Recognition of Helicobacter HrcA by a designed nanobody

HrcA is a transcriptional regulator of heat shock genes in Helicobacter. The sequence used here may represent only one domain of the protein.

Target: MSKKDLLLSRVIVEYLKHKEPIGSESLKSLMNTKISSATIRNYFKALADEGLLFQPHVSSGRIPTLGALKSYWYKQLDTKSLVEVDSVKCIQEACFAAELFCAVSVEESNRLCNIQRLQDDKLLLEFERIGITLPFSSALERFLHELKGLEVIDVRKIAHQVRAQSLLDALSCVQSRNLTYFGVGAMAQAYIHNTNEQSFYSIIDGSMFDFLESGMYCEEVLPKGYMAIMQDIKLKTHPDKKTRMLCIGALDRDFAYFYGCIQS

Starting nanobody: EVQLVESGGGLVQAGGSLRLSCAASGFFVDEYYIYWYRQAPGKQRVVVASIDAYDITKYSNSVKGRFTISRDNAKNTVYLQMNSLKPEDTAVYYCARVRLGSSTSVDHWGQGTQVTVSS

Predicted starting complex, target first:
Amino acid sequence: MSKKDLLLSRVIVEYLKHKEPIGSESLKSLMNTKISSATIRNYFKALADEGLLFQPHVSSGRIPTLGALKSYWYKQLDTKSLVEVDSVKCIQEACFAAELFCAVSVEESNRLCNIQRLQDDKLLLEFERIGITLPFSSALERFLHELKGLEVIDVRKIAHQVRAQSLLDALSCVQSRNLTYFGVGAMAQAYIHNTNEQSFYSIIDGSMFDFLESGMYCEEVLPKGYMAIMQDIKLKTHPDKKTRMLCIGALDRDFAYFYGCIQS
Amino acid sequence: EVQLVESGGGLVQAGGSLRLSCAASGFFVDEYYIYWYRQAPGKQRVVVASIDAYDITKYSNSVKGRFTISRDNAKNTVYLQMNSLKPEDTAVYYCARVRLGSSTSVDHWGQGTQVTVSS
Repeated sequence: MSKKDLLLSRVIVEYLKHKEPIGSESLKSLMNTKISSATIRNYFKALADEGLLFQPHVSSGRIPTLGALKSYWYKQLDTKSLVEVDSVKCIQEACFAAELFCAVSVEESNRLCNIQRLQDDKLLLEFERIGITLPFSSALERFLHELKGLEVIDVRKIAHQVRAQSLLDALSCVQSRNLTYFGVGAMAQAYIHNTNEQSFYSIIDGSMFDFLESGMYCEEVLPKGYMAIMQDIKLKTHPDKKTRMLCIGALDRDFAYFYGCIQS
Repeated sequence: EVQLVESGGGLVQAGGSLRLSCAASGFFVDEYYIYWYRQAPGKQRVVVASIDAYDITKYSNSVKGRFTISRDNAKNTVYLQMNSLKPEDTAVYYCARVRLGSSTSVDHWGQGTQVTVSS
């Protein structure tokens, strides 16, 4: 890493901890190296020119931009690895301490068992827990026979990929998970000034668990300045069940602290 | 360039003590999870201890109460103080930088330092 990159990393970490603009004197002491004020000012200028730092006021220190925070989290987080967690209570406590929203989805088995044509030109789809009906189509019947034995969550994913809207609508009533969530107020702040509430409802009703792979997401699914992490987890209280966590917060929240608290 | 350099290994009698050092360059040790792993002959690498950016420390059951992980930010160095050493502690010890979200996501390894505990 260059000295400029190391300096940026130090500014970001201190800002995440203290939420205060970082001045050149504070940064000089934090670098614990012989670095001149002129050198620091040159790096501040270079980083500002790259859109990574800014001054909120002419006499204040530096703050990382949203772009700098986004890049920082993309580098720091391994969102594709399995995280072991002792219990949902650990997530709840970490979530409240870090001022984040978290949703935990515990999958329940519900497989497509049978497809049957009914006399009224309808298809009956029998899942383990419920039956649903659709209008008959020979193409739809052939398609669905290829999906026999799959979990309803996987049937939904495939239906979404091929844009089978009538199937998606029919599947809306078929339960595939138990959902618990914490910190709705922290996420709701993103939507106070935003008229697009549809992503808010997809988070609350759990439909995002159907369509998002594990990973980090920002403006693709959230208002500007917010980040979502979809993470595979293993709860020691339910070790045999497939479990995923959706964590959401402002980019300036300390997700590093959150992960340190939840990992067993 | 990110580097981790372990030192302080050697031969020690059972019941003795040894302090390992992990000197880091190219990053700040207080911004990452830093782990100590060990690999006994013919075995897989296993976690021994870790320290995070908030000084939260964790230990494997086999070393808890005997080993202490610590960090000196001024020297950009992480330490493993090993007390009451047993022959079972004989291994190559590795320092590792780990990304957030998994203890299995080591992105940089040190070269390792040999610790041999004689009976």

The site on HrcA spans helical residues from L6 to K17, the region around M31, the stretch from Y72 to V83, and Q231 and D254 to S264 toward the end of the chain. Numbering runs sequentially along each chain and follows no antibody scheme. Every structure and binding outcome below is computed, and none is measured. The starting nanobody serves as the first running best.

Round 1 tries F28→Q/Y33→T/L100→Y. In the binder's CDR1, F28 rests against target L6, R10 and M31, and Y33 hydrogen-bonds to target G260 and Q263. In CDR3, L100 lies against target Q76, L77 and A256. Under these replacements, the interface is predicted to become much weaker. No reliable binding arrangement emerges, so contacts cannot show which change is responsible.

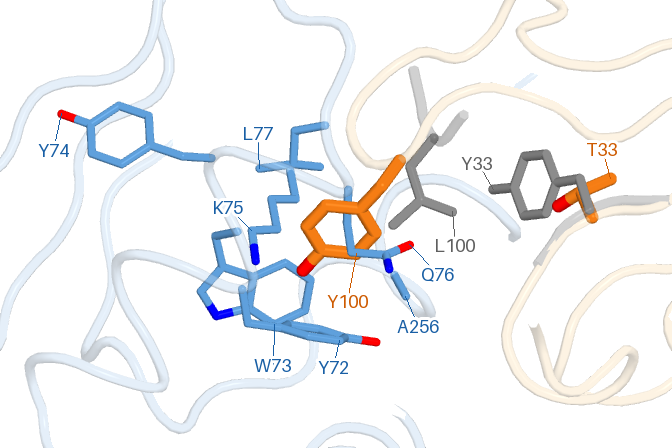
L100→Y and Y33→T, overlaid on the earlier pose near target Q76, L77 and A256, with old side chains gray, new ones orange and target residues blue. Only one of the repeated predictions is pictured each time, with dashes for its possible hydrogen bonds; the text goes by what most predictions agree on, which may be fewer bonds.

Round 2 makes the single CDR1 replacement E31→I. The glutamate touches target S9 and V13, hydrogen-bonds to S9 and forms a salt bridge with R10. Predicted affinity is improved, and the variant becomes the running best. Isoleucine gives up the polar bonds but stays against both S9 and V13. Elsewhere, binder L100 reaches target W73, and binder Y33 and S102 gain hydrogen bonds to the target backbone. This helix face probably suits a nonpolar group, which costs less to remove from water than a carboxylate.

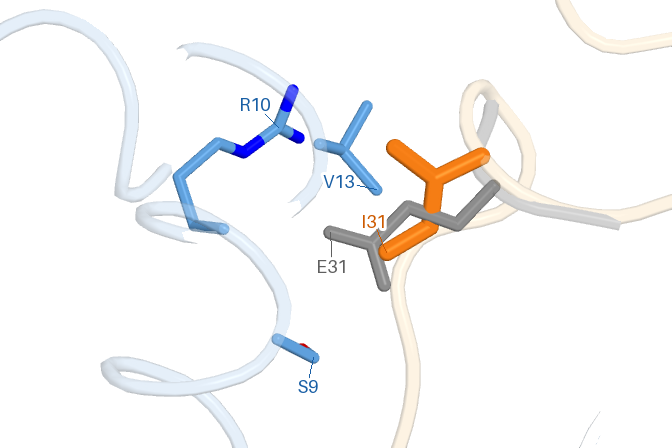
E31→I beside target S9, R10 and V13.

Round 3 tries F28→M/D30→Q/K58→Y. F28 covers target L6, R10, M31 and N32, D30 pairs with target R10, and K58 in CDR2 bonds to the backbone of target G260 and Q263. In comparison to the running best, this binder shows a large loss of predicted affinity. It cannot be placed with confidence. Removing both a ring and a countercharge from around R10 may contribute, though neither change is tested alone here.

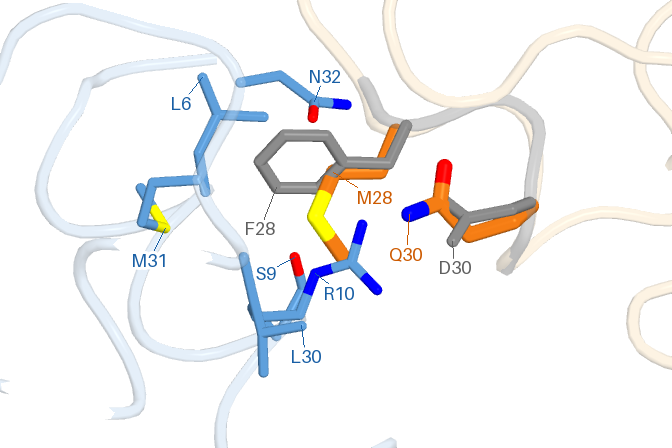
F28→M and D30→Q, overlaid on the earlier pose near target L6, R10, M31 and N32.

Round 4 tests L100→I. The leucine contacts target W73, Q76, L77 and A256, while its backbone pairs with that of Q76 and D78. Against the running best, the replacement likely ties on binding, and it is not kept. Isoleucine preserves the backbone bonds and exchanges target W73 for Y259, so the two isomers appear to fill the space about equally well.

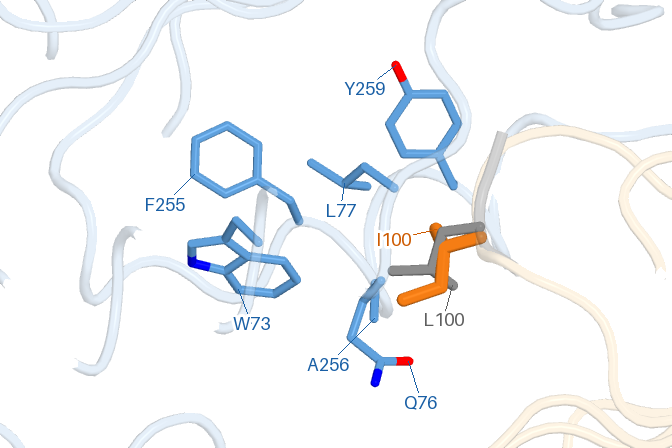
L100→I among target W73, Q76, L77, A256 and Y259.

Round 5 alters all three binding loops with Y33→T/Y54→D/R99→Y. Y33 bonds to the backbone of target A256 and G260. Y54 lies against target K17, D254 and Y257 and hydrogen-bonds to D254, while R99 leans on target D78. For binding, the combination is predicted to be strongly detrimental. With no dependable model of the complex, repulsion between the new aspartate and target D254 is only one possible cause.

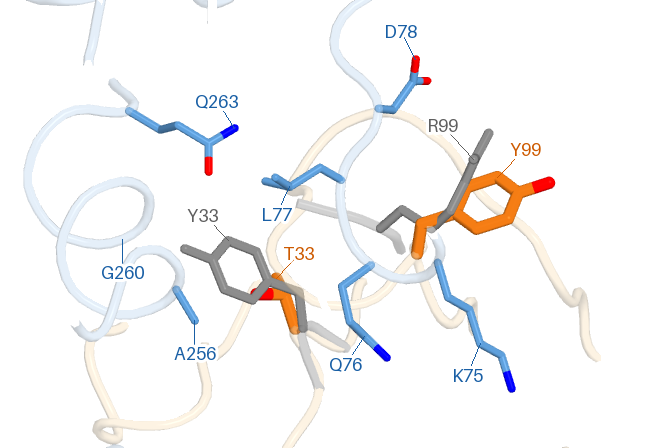
R99→Y and Y33→T, overlaid on the earlier pose near target D78, A256 and G260.

Round 6 tests F27→L at a CDR1 position that only grazes target L6. Under this replacement, the interface is expected to become neither stronger nor weaker, and the running best stands. Leucine is just as loosely associated with L6, which suggests that this side chain contributes little directly.

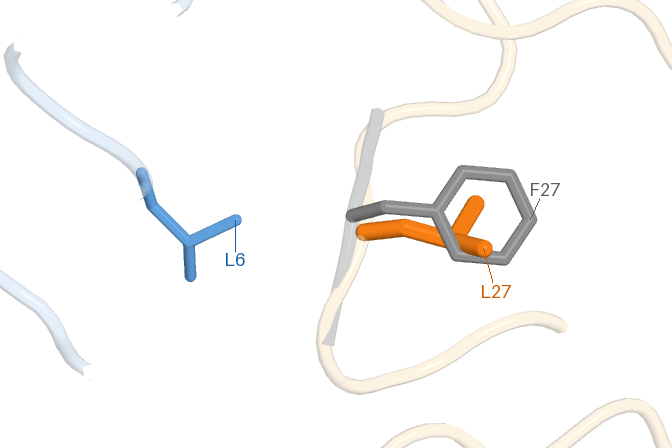
F27→L beside target L6.

Round 7 changes the next residue with F28→T, replacing the ring that spans target L6, R10, M31 and N32. Predicted affinity is severely compromised. Threonine loses M31 and merely brushes the other three, and binder Y32 also loses its hold on target Q76. Because the replacement stands alone, it points to F28 as an anchor: a short polar side chain probably cannot cover the surface that a broad nonpolar ring does.

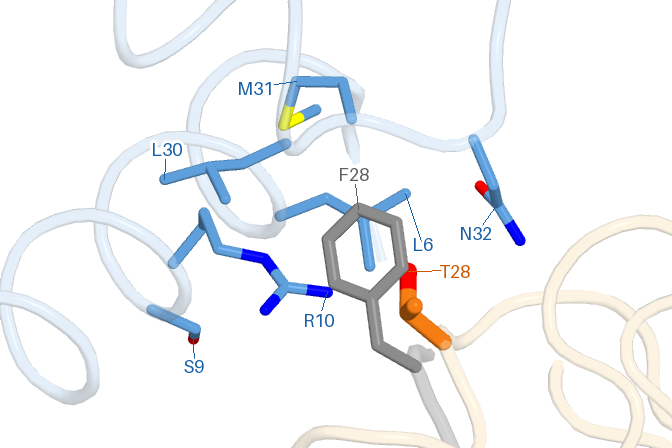
F28→T facing target L6, R10, M31 and N32.

Round 8 tries F27→K/F28→V/S103→L. F28 occupies the same patch, whereas F27 and the CDR3 residue S103 make only glancing contact with target L6 and Q263, respectively. Compared with the running best, this binder shows a steep fall in computed affinity. Its position on HrcA is unresolved. Shrinking residue 28 is a plausible cause given round 7, although the other replacements may add to the loss.

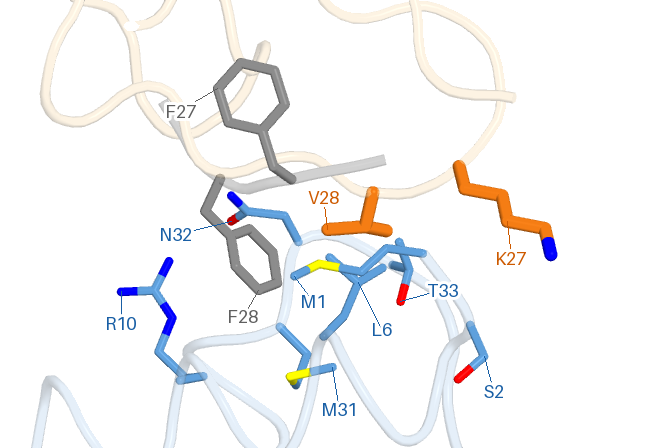
F28→V and F27→K, overlaid on the earlier pose near target L6, R10, M31 and N32.

Round 9 combines F28→D/L100→E/S105→R. F28 and L100 sit against the target patches around M31 and L77, and S105 in CDR3 hydrogen-bonds to target D78 and S81. Against the running best, the set is predicted to lose on binding by a wide margin. No trustworthy contacts can be assigned, but burying carboxylates in place of two hydrophobic side chains is likely to be costly.

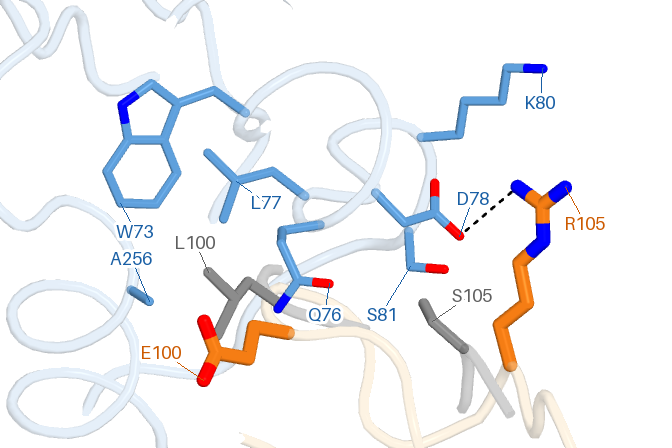
L100→E and S105→R near target Q76, L77, D78 and S81.

Round 10 tries Y54→K/G101→N/S105→M. Y54 meets target K17, D254 and Y257, G101 in CDR3 skims several target residues including D78, Q231 and Y259, and S105 bonds to target D78 and S81. For modelled binding, these replacements are highly detrimental. The variant finds no convincing placement. Lysine near target K17, crowding at the glycine and loss of the serine hydroxyl are all possible reasons.

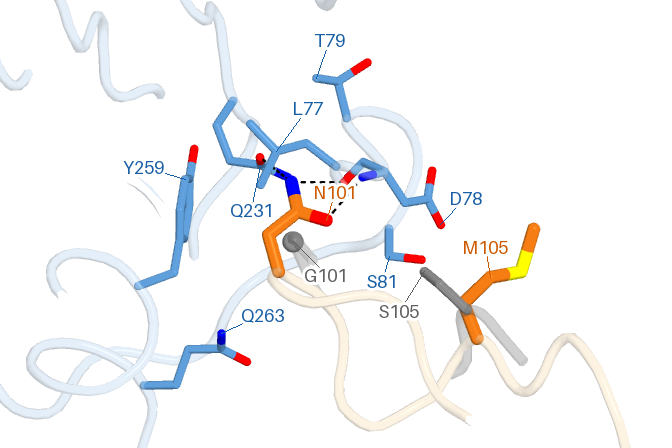
G101→N and S105→M near target D78, S81, Q231 and Y259.

Round 11 introduces Y32→W/Y35→T/Y54→H. In CDR1, Y32 touches and hydrogen-bonds to target Q76, while Y35 scarcely reaches target Q263. Y54 again starts against target K17, D254 and Y257. Under these replacements, the interface is predicted to become stronger, and all three enter the running best. W32 lies across target K75 and Q76 without the hydrogen bond, T35 makes no lasting contact, and H54 keeps the bond to target D254 and the contact with Y257. Binder I31 gains target R10 and Y72, although binder Y33 loses its bonds to the target backbone. The larger ring of tryptophan may explain the gain, but its effect is not isolated.

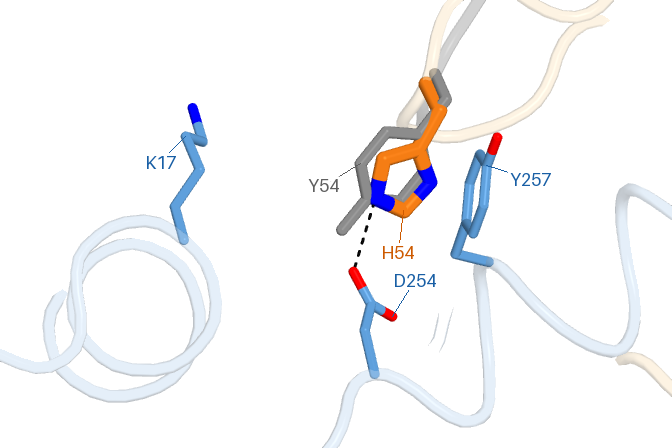
Y54→H beside target K17, D254 and Y257.

Round 12 tries I31→T/R97→W/G101→N. I31 contacts target S9, R10, V13 and Y72, R97 in CDR3 grazes target K75, and the G101 backbone bonds to target Q231 and Q263. Computed affinity is heavily compromised. T31 retains only V13, and W97 just brushes target M1. N101 presses against target L77, D78 and Y259 and forms hydrogen bonds, while binder W32 and R99 lose contacts. Those losses and the thinner packing at position 31 may outweigh whatever asparagine adds.

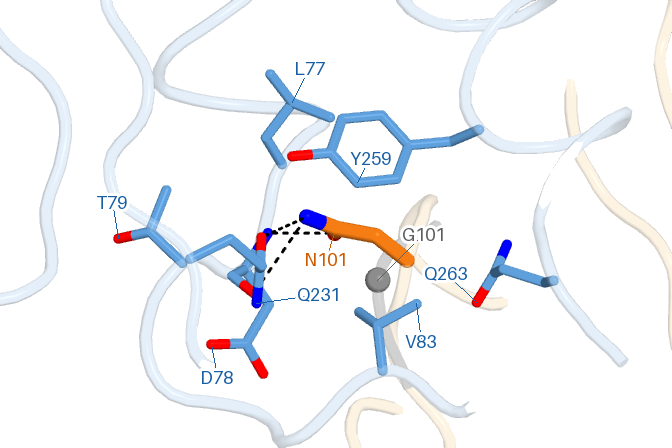
G101→N among target L77, D78, Q231, Y259 and Q263.

Round 13 introduces D52→R/H54→Y/L100→I. D52 in CDR2 hardly reaches target G260, H54 engages target D254 and Y257, and L100 now rests on target L77, A256 and Y259. In comparison to the running best, this binder shows a gain in predicted affinity, and it takes over that role. R52 hydrogen-bonds to the backbone of target G260, Q263 and S264, while binder K58 gives up its bonds there. Y54 recovers target K17, I100 adds packing against target Q76, and binder Y33 regains its bonds. Arginine's reach and multiple donors suit exposed carbonyls, making it a plausible contributor, though its share cannot be separated from the others.

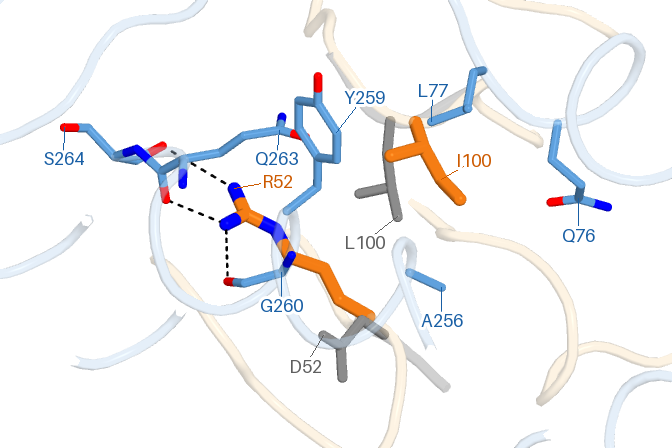
L100→I and D52→R with target Q76, L77, G260, Q263 and S264.

Round 14 tries F28→H/D30→A/W32→L, all in CDR1. F28 covers target L6, R10, M31 and N32, D30 forms the salt bridge to R10, and W32 lies on target K75 and Q76. Against the running best, the set is expected to lose heavily on binding. H28 keeps only L6 and R10, A30 has no stable partner, and L32 only skims Q76. The loop probably suffers from losing nonpolar surface and a charge pair together.

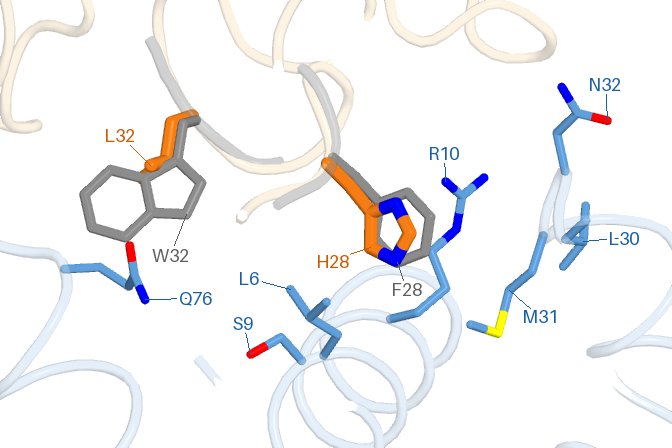
F28→H and W32→L near target L6, R10, M31, N32 and Q76.

Round 15 combines Y54→L/R99→M/T104→H. Y54 contacts target K17, D254 and Y257, R99 bonds to the backbone of target Y74, K75 and L77, and T104 in CDR3 lightly touches target S81. For predicted binding, the combination is roughly neutral, and it is not carried forward. L54 keeps only Y257, M99 lies along target Q76, L77 and D78, and H104 makes no persistent contact. Added packing, including some by binder Y33 and A53, may offset the lost hydrogen bonds.

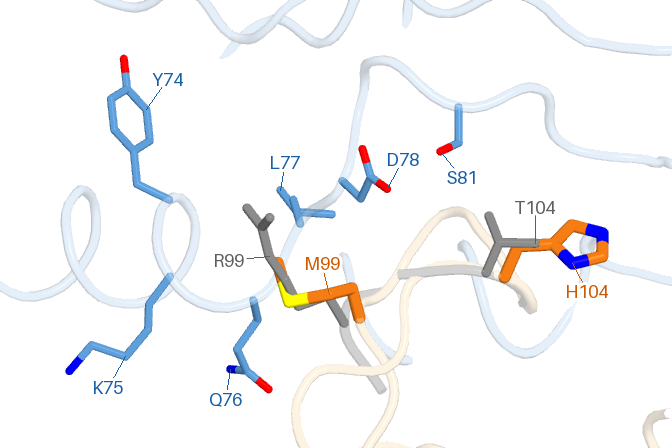
R99→M and T104→H near target Y74 through D78 and S81.

The best design overall is that of round 13, which carries E31→I/Y32→W/Y35→T/D52→R/L100→I and is predicted to bind far better than the starting nanobody.

Final nanobody: EVQLVESGGGLVQAGGSLRLSCAASGFFVDIWYITWYRQAPGKQRVVVASIRAYDITKYSNSVKGRFTISRDNAKNTVYLQMNSLKPEDTAVYYCARVRIGSSTSVDHWGQGTQVTVSS

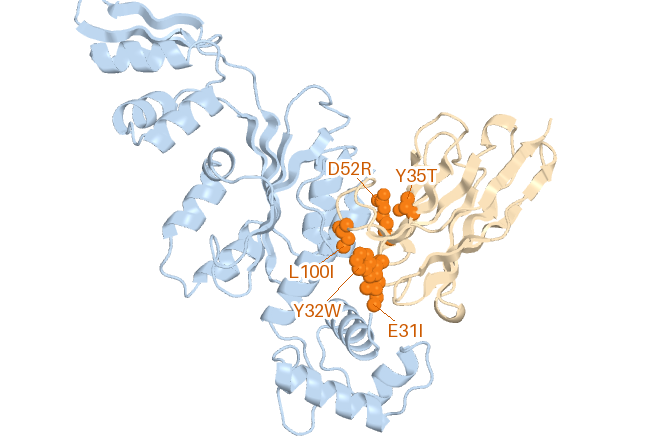
The final complex, with HrcA pale blue, the nanobody pale orange and side chains that differ from the start shown as orange spheres.

In CDR1, the predictions favor phenylalanine at binder position 28 against target L6, R10 and M31, and isoleucine over glutamate at 31. Single replacements support both preferences. Combined replacements suggest, less firmly, an aspartate at 30 for target R10, a large aromatic at 32 over target K75 and Q76, and tyrosine at 33 and arginine at 52 to bond with the backbone around target G260.

In CDR3, they favor leucine or isoleucine at 100, with its backbone paired to target Q76 and D78, and probably a glycine at 101 and a small hydrogen-bonding residue at 105. Binder positions 27, 54, 99 and 104 appear to allow some variation. The changes to avoid are a smaller or more polar residue at 28 and, on the evidence of combinations only, a charge at 54 or 100 or added bulk at 101 and 105.